Antibody Fv variants against the exodeoxyribonuclease 7 small subunit

The target is the exodeoxyribonuclease 7 small subunit from Actinomycetota.

Target sequence: MSESNKDIEAMSYEQARDELVKVVAELETGSVTLEKSMQLWERGEALANRCEKWLSGAREQLEKVSKTKKKGSE

Starting Fv, numbered sequentially along each chain: VH: QVQLVQSGAEVKKPGSSVKVSCKASGYTSKTYFISWVRQAPGQGLEYLGIIYRQGGEANYNEKFKGRVTITADKSTSTAYMELSSLRSEDTAVYYCARAPAFQGLDPDNYYVWGQGTMVTVSS VL: DVVMTQSPLSLPVTLGQPASISCRSSQSLLTSGGWTYLYWFQQRPGQSPRRLIYKVSNRFSGVPDRFSGSGSGTDFTLKISRVEAEDVGVYYCMQGPLSSPTFGQGTKLEIK

Here is the predicted structure of the unmutated complex.
């Protein structure tokens, strides 16, 4: 079990998003070892999942509020 | 859509080598891994190894270390698996599979499989 | 290496009836990020593996909702609520985010 990814569970959306951008950038350079690239991939997956948890919650709240405008009636 | 297209079927003699290609197309990311898996007739799936496309370094299933070599050509988006010192028990369909960068962002590109390459080793 | 053990290895089922396939890992698959990288694949005769389920319980696009996955830790299950003729084939579980993936032995589903 990777201990480095436990901190992600406490991240805000912005914290997870900002680090995810950095992880992707580092992977795209191609200058890392295979071992490091796998660690970055696993961290990026956890960060992306954290972002999705935030967005799913936000989408649910938005659906409750946004029903006053009918998109299909235009 | 992301596709993995593999090279055609091969018939080989014992003691020779085979090199199977796997070309990725329909993608925009450079941050992916290619895994190699085989399946002997009537048997299950067996992992051979993995390569990080951008870095070019591979890792192997210990069972095949010393006989398998996995490489990647970034300019053609093609990965290769070479198996040497072939034996009759190496007769199998060889598959490549691609893991996308992040499953939550693009889950439909995760573990896309190639069509398979039949390698027959017979005397 | 994480050993994946499937049961049953052969599963004859009557059309329209449910089917259940078990997959057990030799160690917990829960990662520090709170996810479990457990996948299910379907292989019809003469075809390459087809993706069914990712992260224990999520269906890939185009997978019928009669397929469902569940489980945690070391014990996982694939269920087919009503088996159809097109479901004939071998089902595999797999563990691993990227490195050292291992597969179950496969479960051959047949219509009796």
């Amino acid at each position: 079990m990777s201990e480095s990814n436990k901190d992600i569970e406490a991240m805000s959306y912005e914290q997870a998003r900002d680090e995810l951008v950095k992880v992707v950038a580092e992977l795209e350079t191609g200058s890392v070892t295979l071992e490091k690239s796998m660690q970055l991939w696993e961290r990026g997956e956890a960060l992306a999942n954290r972002c999705e948890k935030w967005l799913s919650g936000a989408r649910e709240q938005l659906e409750k509020v946004s029903k006053t405008k009918k998109k299909g009636s235009e | 859509q992301v596709q993995l297209v593999q090279s055609g079927a091969e018939v080989k003699k014992p003691g020779s080598s085979v090199k199977v290609s796997c070309k990725a197309s329909g993608y925009t990311s450079k941050t992916y891994f290619i895994s190699w898996v085989r399946q002997a007739p009537g048997q299950g799936l067996e992992y051979l190894g993995i390569i990080y496309r951008q870095g070019g370094e591979a890792n192997y299933n210990e069972k095949f270390k010393g006989r398998v070599t996995i490489t990647a050509d970034k300019s053609t988006s093609t990965a290769y698996m070479e198996l040497s010192s072939l034996r009759s028990e190496d007769t199998a369909v060889y598959y490549c599979a691609r893991a996308p960068a992040f499953q939550g962002l693009d889950p439909d590109n995760y573990y896309v499989w190639g069509q398979g390459t039949m390698v027959t080793v017979s005397s | 290496d994480v050993v994946m053990t499937q049961s049953p290895l052969s599963l004859p089922v009557t059309l329209g009836q449910p089917a259940s396939i078990s997959c057990r890992s030799s160690q917990s698959l829960l990662t520090s990020g709170g996810w479990t990288y457990l996948y299910w694949f379907q292989q019809r005769p003469g075809q390459s593996p087809r993706r069914l389920i990712y992260k224990v319980s999520n269906r890939f696009s185009g997978v019928p909702d009669r397929f469902s996955g569940s489980g945690s830790g070391t014990d996982f299950t694939l269920k087919i609520s009503r088996v159809e003729a097109e479901d004939v084939g071998v089902y595999y579980c797999m563990q691993g985010p990227l490195s050292s993936p291992t597969f179950g032995q496969g479960t051959k589903l047949e219509i009796k």

Every effect reported here rests on a computed assessment of a predicted interface, so neither structures nor outcomes are measurements.

The first candidate, VH Q54H in CDR-H2, is predicted to weaken binding. The glutamine hydrogen bonds to the backbone of target E28 and lies against target G30. A histidine ring may be unable to reproduce that bond, but the variant cannot be placed reliably. The starting design remains the running best.

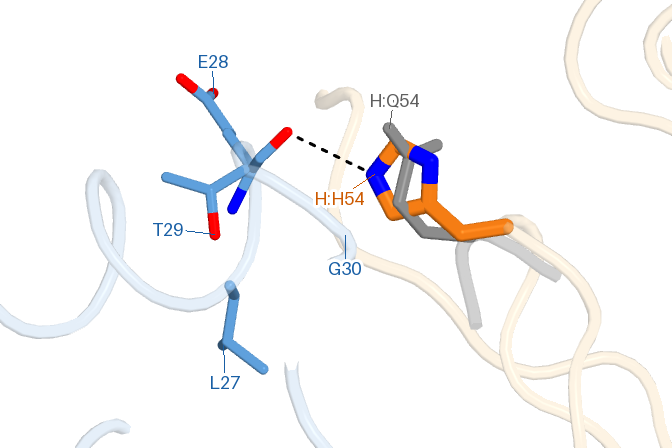
VH Q54H near target E28 and G30, with the old side chain gray, the new one orange and target residues blue. These views use one predicted model apiece and draw its polar contacts as dashes; the discussion ignores those that don't recur across predictions.

With VH N59F/VL Y37L, predicted affinity falls. VH N59 in CDR-H2 contacts target L34, while VL Y37 in CDR-L1 only grazes target E45. The variant's binding geometry is too uncertain to show which substitution is responsible, and neither is kept.

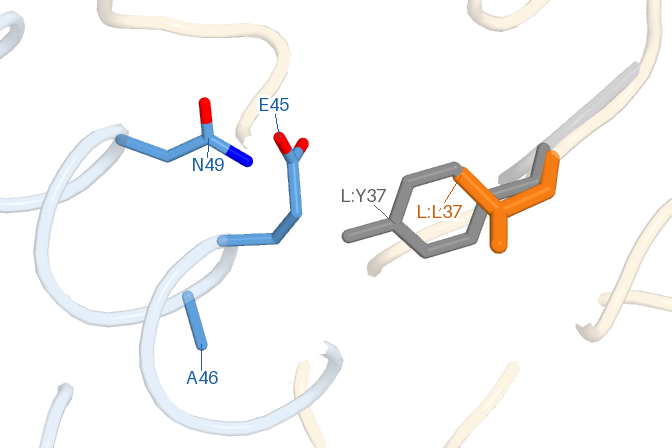
VL Y37L overlaid on the earlier design's pose, beside target E45, A46 and N49.

VH G55N in CDR-H2 is predicted to strengthen binding greatly. The glycine hardly reaches target G30, whereas asparagine rests against it and hydrogen bonds to the backbone of target V32. A short amide probably suits the exposed backbone of this target loop. Nearby, VH Y32 replaces VH T31 against target L27 and E28 and hydrogen bonds to the latter, while VH Y52 loses its packing against target L27. This candidate becomes the running best.

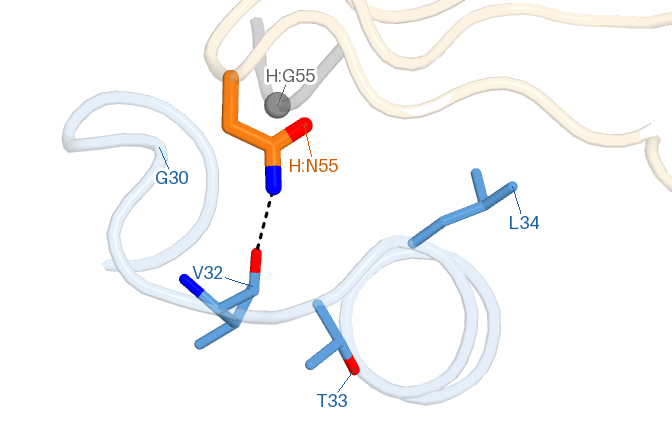
VH G55N beside target G30, V32, T33 and L34.

Computed binding goes up with VH Q103A/VL W35I, and both are carried forward. VH position 103 in CDR-H3 bonds to target E45 through its own backbone, so alanine preserves the interaction. In CDR-L1, tryptophan contacts only target N49, while isoleucine also meets E45 and A46, and VL Y37 gains contact with target W41. The smaller, branched side chain may fit closer to the helix, although the two substitutions are not tested separately.

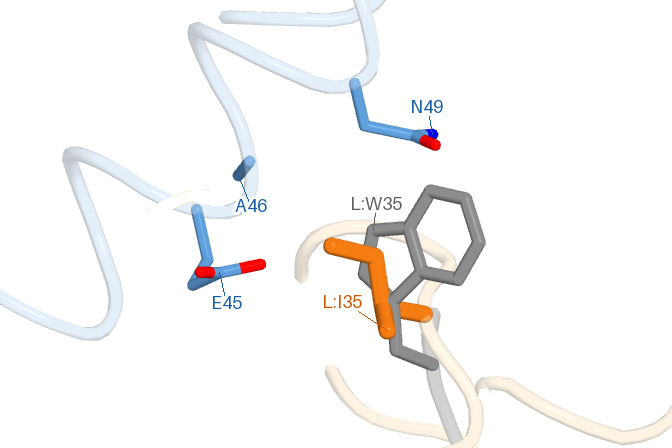
VL W35I beside target E45, A46 and N49.

VL P97V in CDR-L3 is predicted to be damaging and is set aside. Either residue touches target W41, but with valine, VL S99 loses contact with target M38. Proline's constrained backbone may help hold the loop in shape.

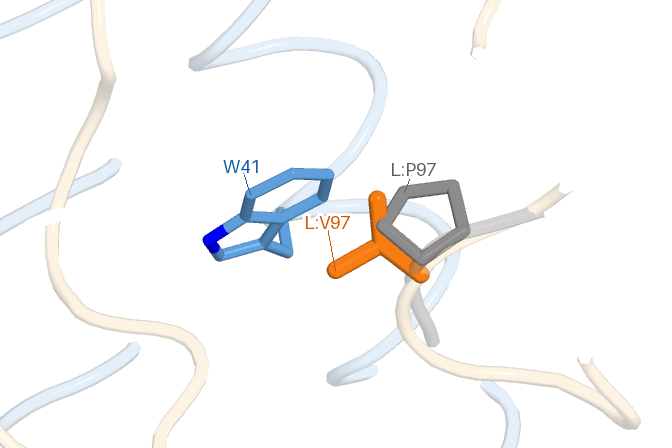
VL P97V beside target W41.

For VH N55L, predicted affinity falls sharply. Leucine leans against target L34, giving up the contact with G30 and the backbone hydrogen bond to V32. VH Y32 also leaves target L27 and E28. Since neither glycine nor the similarly sized leucine matches asparagine, its polar amide is probably what counts. VH N55 stays.

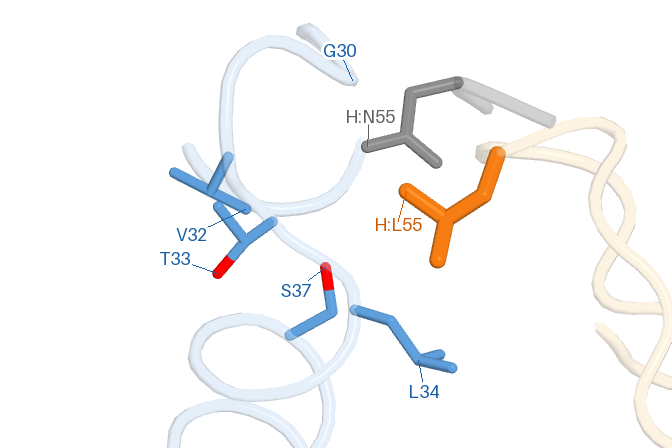
VH N55L with target G30, V32 and L34.

The CDR-H2 pair VH Y52L/Q54L is predicted to weaken binding and is not kept. Tyrosine hydrogen bonds to the backbone of target L27 and spreads across L27, G30, V32, L34 and S37, of which leucine retains only L34. VH L54 touches target G30 but cannot make glutamine's bond to the E28 backbone, and VH Y32 loses target L27 and E28. The missing hydrogen bonds are a plausible cause, with each substitution's share unknown.

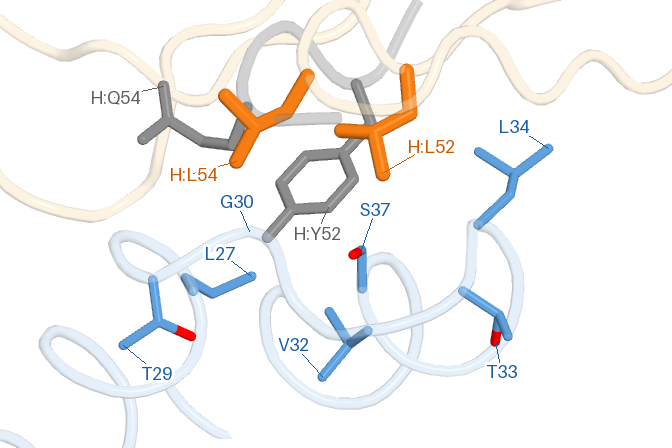
VH Y52L/Q54L with target L27, G30, V32, L34 and S37.

VH E57Q, also in CDR-H2, is predicted to be tolerated, with no clear change. Both side chains lie against target T33 and L34 and hydrogen bond to the L34 backbone, which suggests that the charge is dispensable. The running best keeps glutamate.

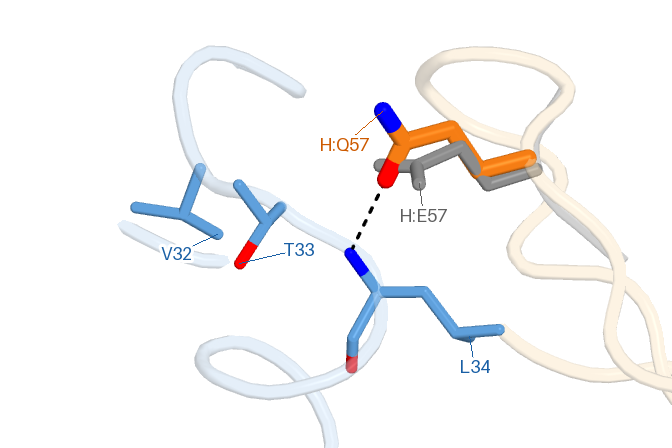
VH E57Q beside target V32, T33 and L34.

Computed binding goes down steeply with VH F33N/Q54L, and the pair is dropped. VH F33 in CDR-H1 sits against target S37 and W41, and VH Q54 bonds to the backbone of target E28. Removing both the ring and that bond probably costs two footholds, but the modelled complex is too uncertain to give new contacts.

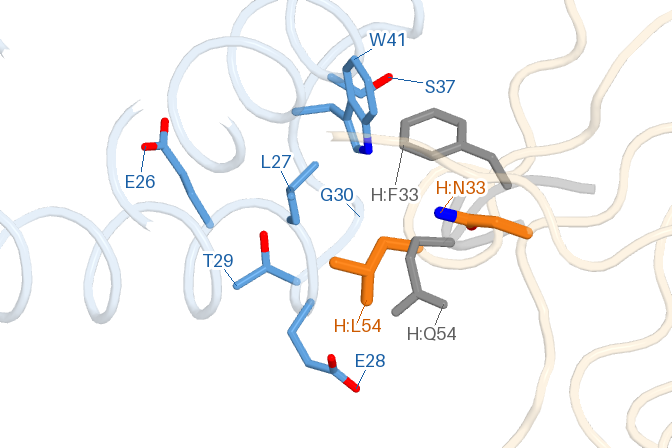
VH F33N/Q54L overlaid on the earlier design's pose, with target E28, G30, S37 and W41.

With VH A99I in CDR-H3, predicted affinity rises. Alanine has no consistent contact with the target, whereas isoleucine reaches W41, plausibly filling space beside the indole ring. The backbone of VH G104 gains a hydrogen bond to target E45, and VH T31 takes back target L27 and E28 from VH Y32, whose hydrogen bond is lost. The substitution joins the running best.

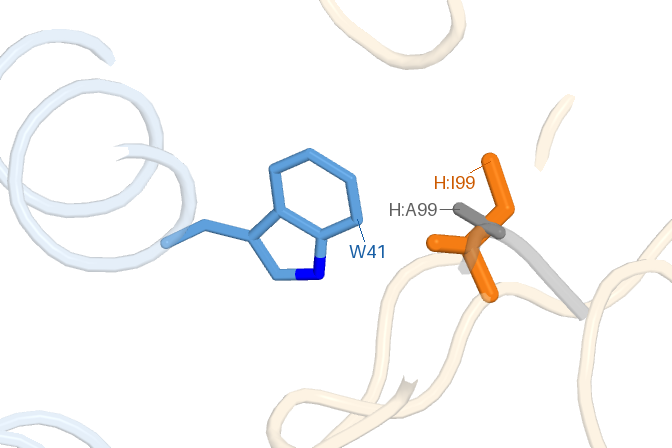
VH A99I beside target W41.

VH F33L is predicted to be severely damaging. Leucine still meets target W41 but loses L34 and S37. The bond from VH G104 to target E45 also disappears, although VH F102 picks up target L20. Hydrophobicity alone seems insufficient without the breadth of the aromatic ring, and phenylalanine is retained.

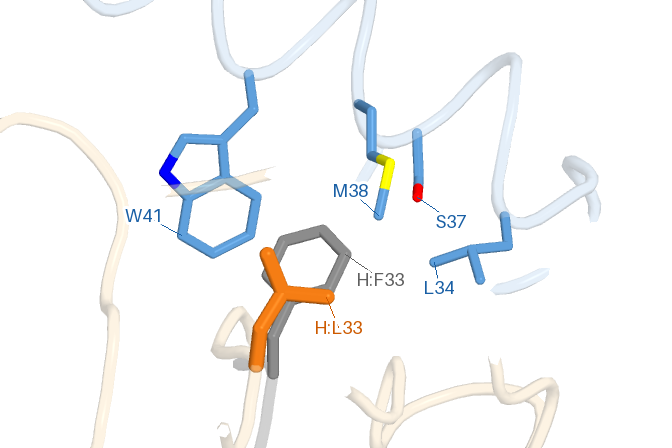
VH F33L with target L34, S37, M38 and W41.

Under VH Y110V/VL S32V, computed binding goes down, so neither is adopted. In CDR-H3, tyrosine rests against target W41, while the shorter valine finds no lasting contact. In CDR-L1, serine hydrogen bonds to the backbone of target S2 and touches S2, E3 and K6, whereas valine merely brushes S4. VH Y32 again displaces VH T31 at target L27 and E28. Either substitution could account for the decline.

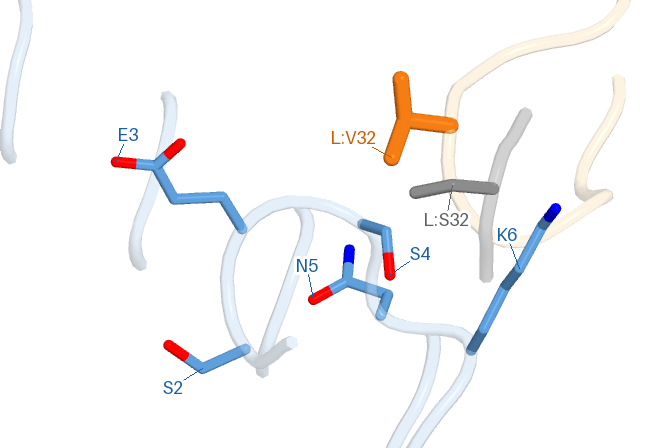
VL S32V beside target residues S2 to K6.

VH E57Y/I99Q is predicted to weaken binding greatly and is discarded. Tyrosine stays against target T33 and L34 but lacks the backbone hydrogen bond. Glutamine still reaches target W41, but puts a polar amide where isoleucine offers hydrocarbon. Neighbouring contacts shift both ways, with VH F33 losing target L34 and VH N59 gaining it, for example. Both substitutions may contribute, and this candidate cannot separate them.

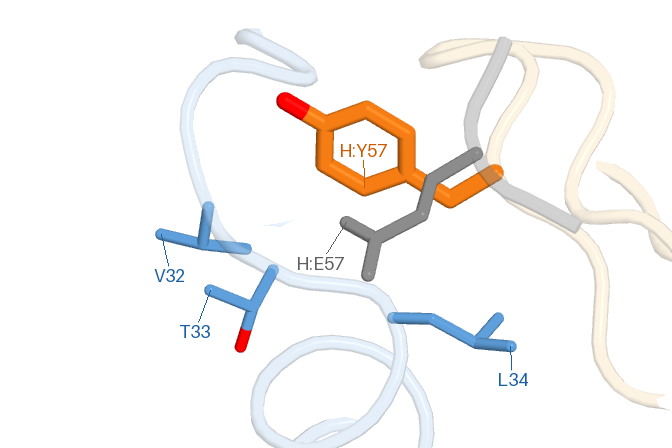
VH E57Y beside target V32, T33 and L34.

Predicted affinity holds about level with VH F102K in CDR-H3. Phenylalanine lies against target V24 and E28, which lysine only skims. Gains elsewhere, including a hydrogen bond from VH Y110 to target E45, may offset this and the lost bond from VL S32 to target S2. The running best is unchanged.

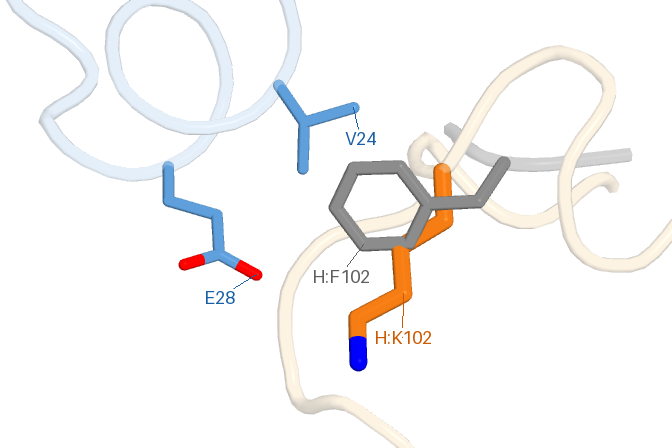
VH F102K beside target V24 and E28.

VH F102L/VL S32N leaves computed binding about the same and is not carried forward. Leucine keeps target V24 but loses E28. Asparagine bonds to the backbone of target N5 instead of S2 and remains against K6. Together with the lysine variant, this suggests that VH position 102 does not need a ring.

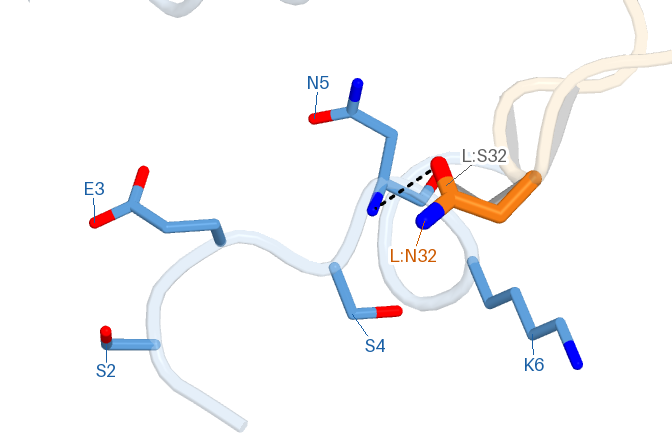
VL S32N with target S2, N5 and K6.

VH F33S brings a large fall in predicted affinity and is rejected. A small, polar serine is unlikely to cover target L34, S37 and W41 as phenylalanine does. No dependable binding geometry is available to confirm this, but it agrees with the other replacements at this position.

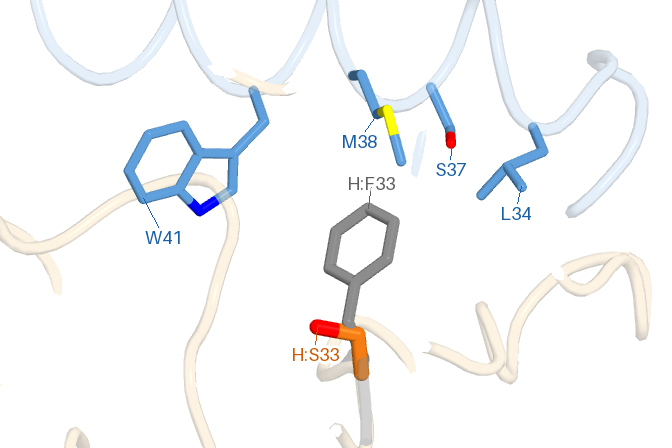
VH F33S overlaid on the earlier design's pose, with target L34, S37, M38 and W41.

VL I35V is predicted to be tolerated, with little difference either way. Valine keeps target A46 and N49 but no longer reaches E45. VH I50 gains target M38, and VL S32 loses its bond to target S2. Either branched side chain appears adequate, and isoleucine stays.

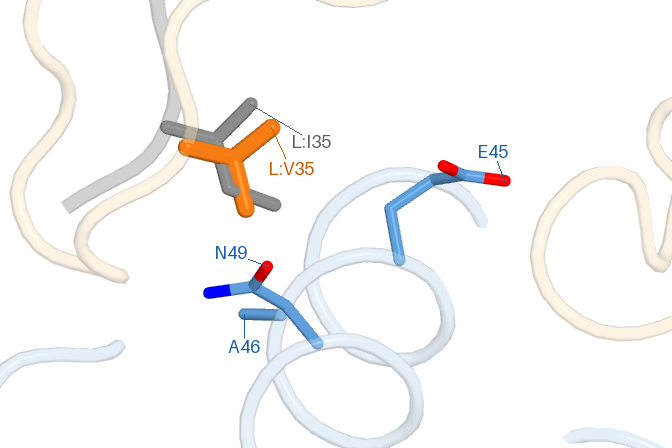
VL I35V beside target E45, A46 and N49.

The best design overall carries VH G55N/A99I/Q103A and VL W35I. Its predicted affinity is far above that of the start, and its interface is modelled with moderate confidence.

Final Fv: VH: QVQLVQSGAEVKKPGSSVKVSCKASGYTSKTYFISWVRQAPGQGLEYLGIIYRQNGEANYNEKFKGRVTITADKSTSTAYMELSSLRSEDTAVYYCARIPAFAGLDPDNYYVWGQGTMVTVSS VL: DVVMTQSPLSLPVTLGQPASISCRSSQSLLTSGGITYLYWFQQRPGQSPRRLIYKVSNRFSGVPDRFSGSGSGTDFTLKISRVEAEDVGVYYCMQGPLSSPTFGQGTKLEIK

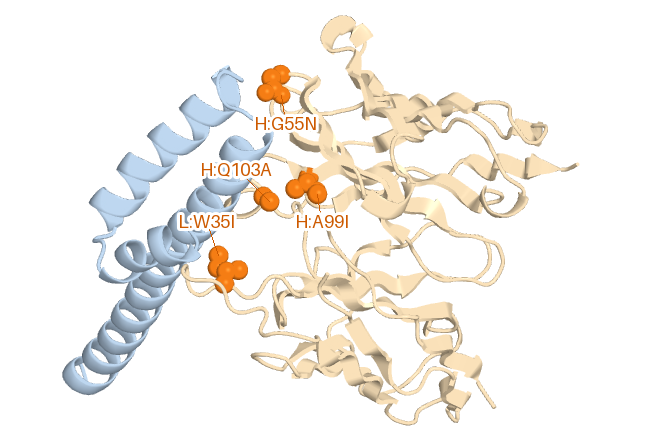
The whole final complex, with the target pale blue, the binder pale orange and side chains that differ from the start as orange spheres.

The predictions favor a binder that surrounds target W41 with nonpolar and aromatic side chains. The clearest preferences are phenylalanine at VH 33 and isoleucine over alanine at VH 99, supported by VL P97 and possibly VH Y110. Along target L27 to L34, they favor side chains that hydrogen bond to backbone: asparagine at VH 55 above all, glutamine at VH 54, glutamate or glutamine at VH 57, and probably tyrosine at VH 52. Target E45 is met by the backbone of VH A103 and G104 and by a salt bridge from VL K55, which is never varied. Beside it, isoleucine or valine serves at VL 35, while VH 102, facing target V24, accepts quite different side chains.

The changes to avoid, by these predictions, are shrinking VH F33, exchanging the hydrogen-bonding residues of CDR-H2 for leucine or bulky rings, and replacing VL P97 with valine. A polar residue at VH 99 and a small one at VH 110 are also suspect, though that evidence comes only from paired substitutions.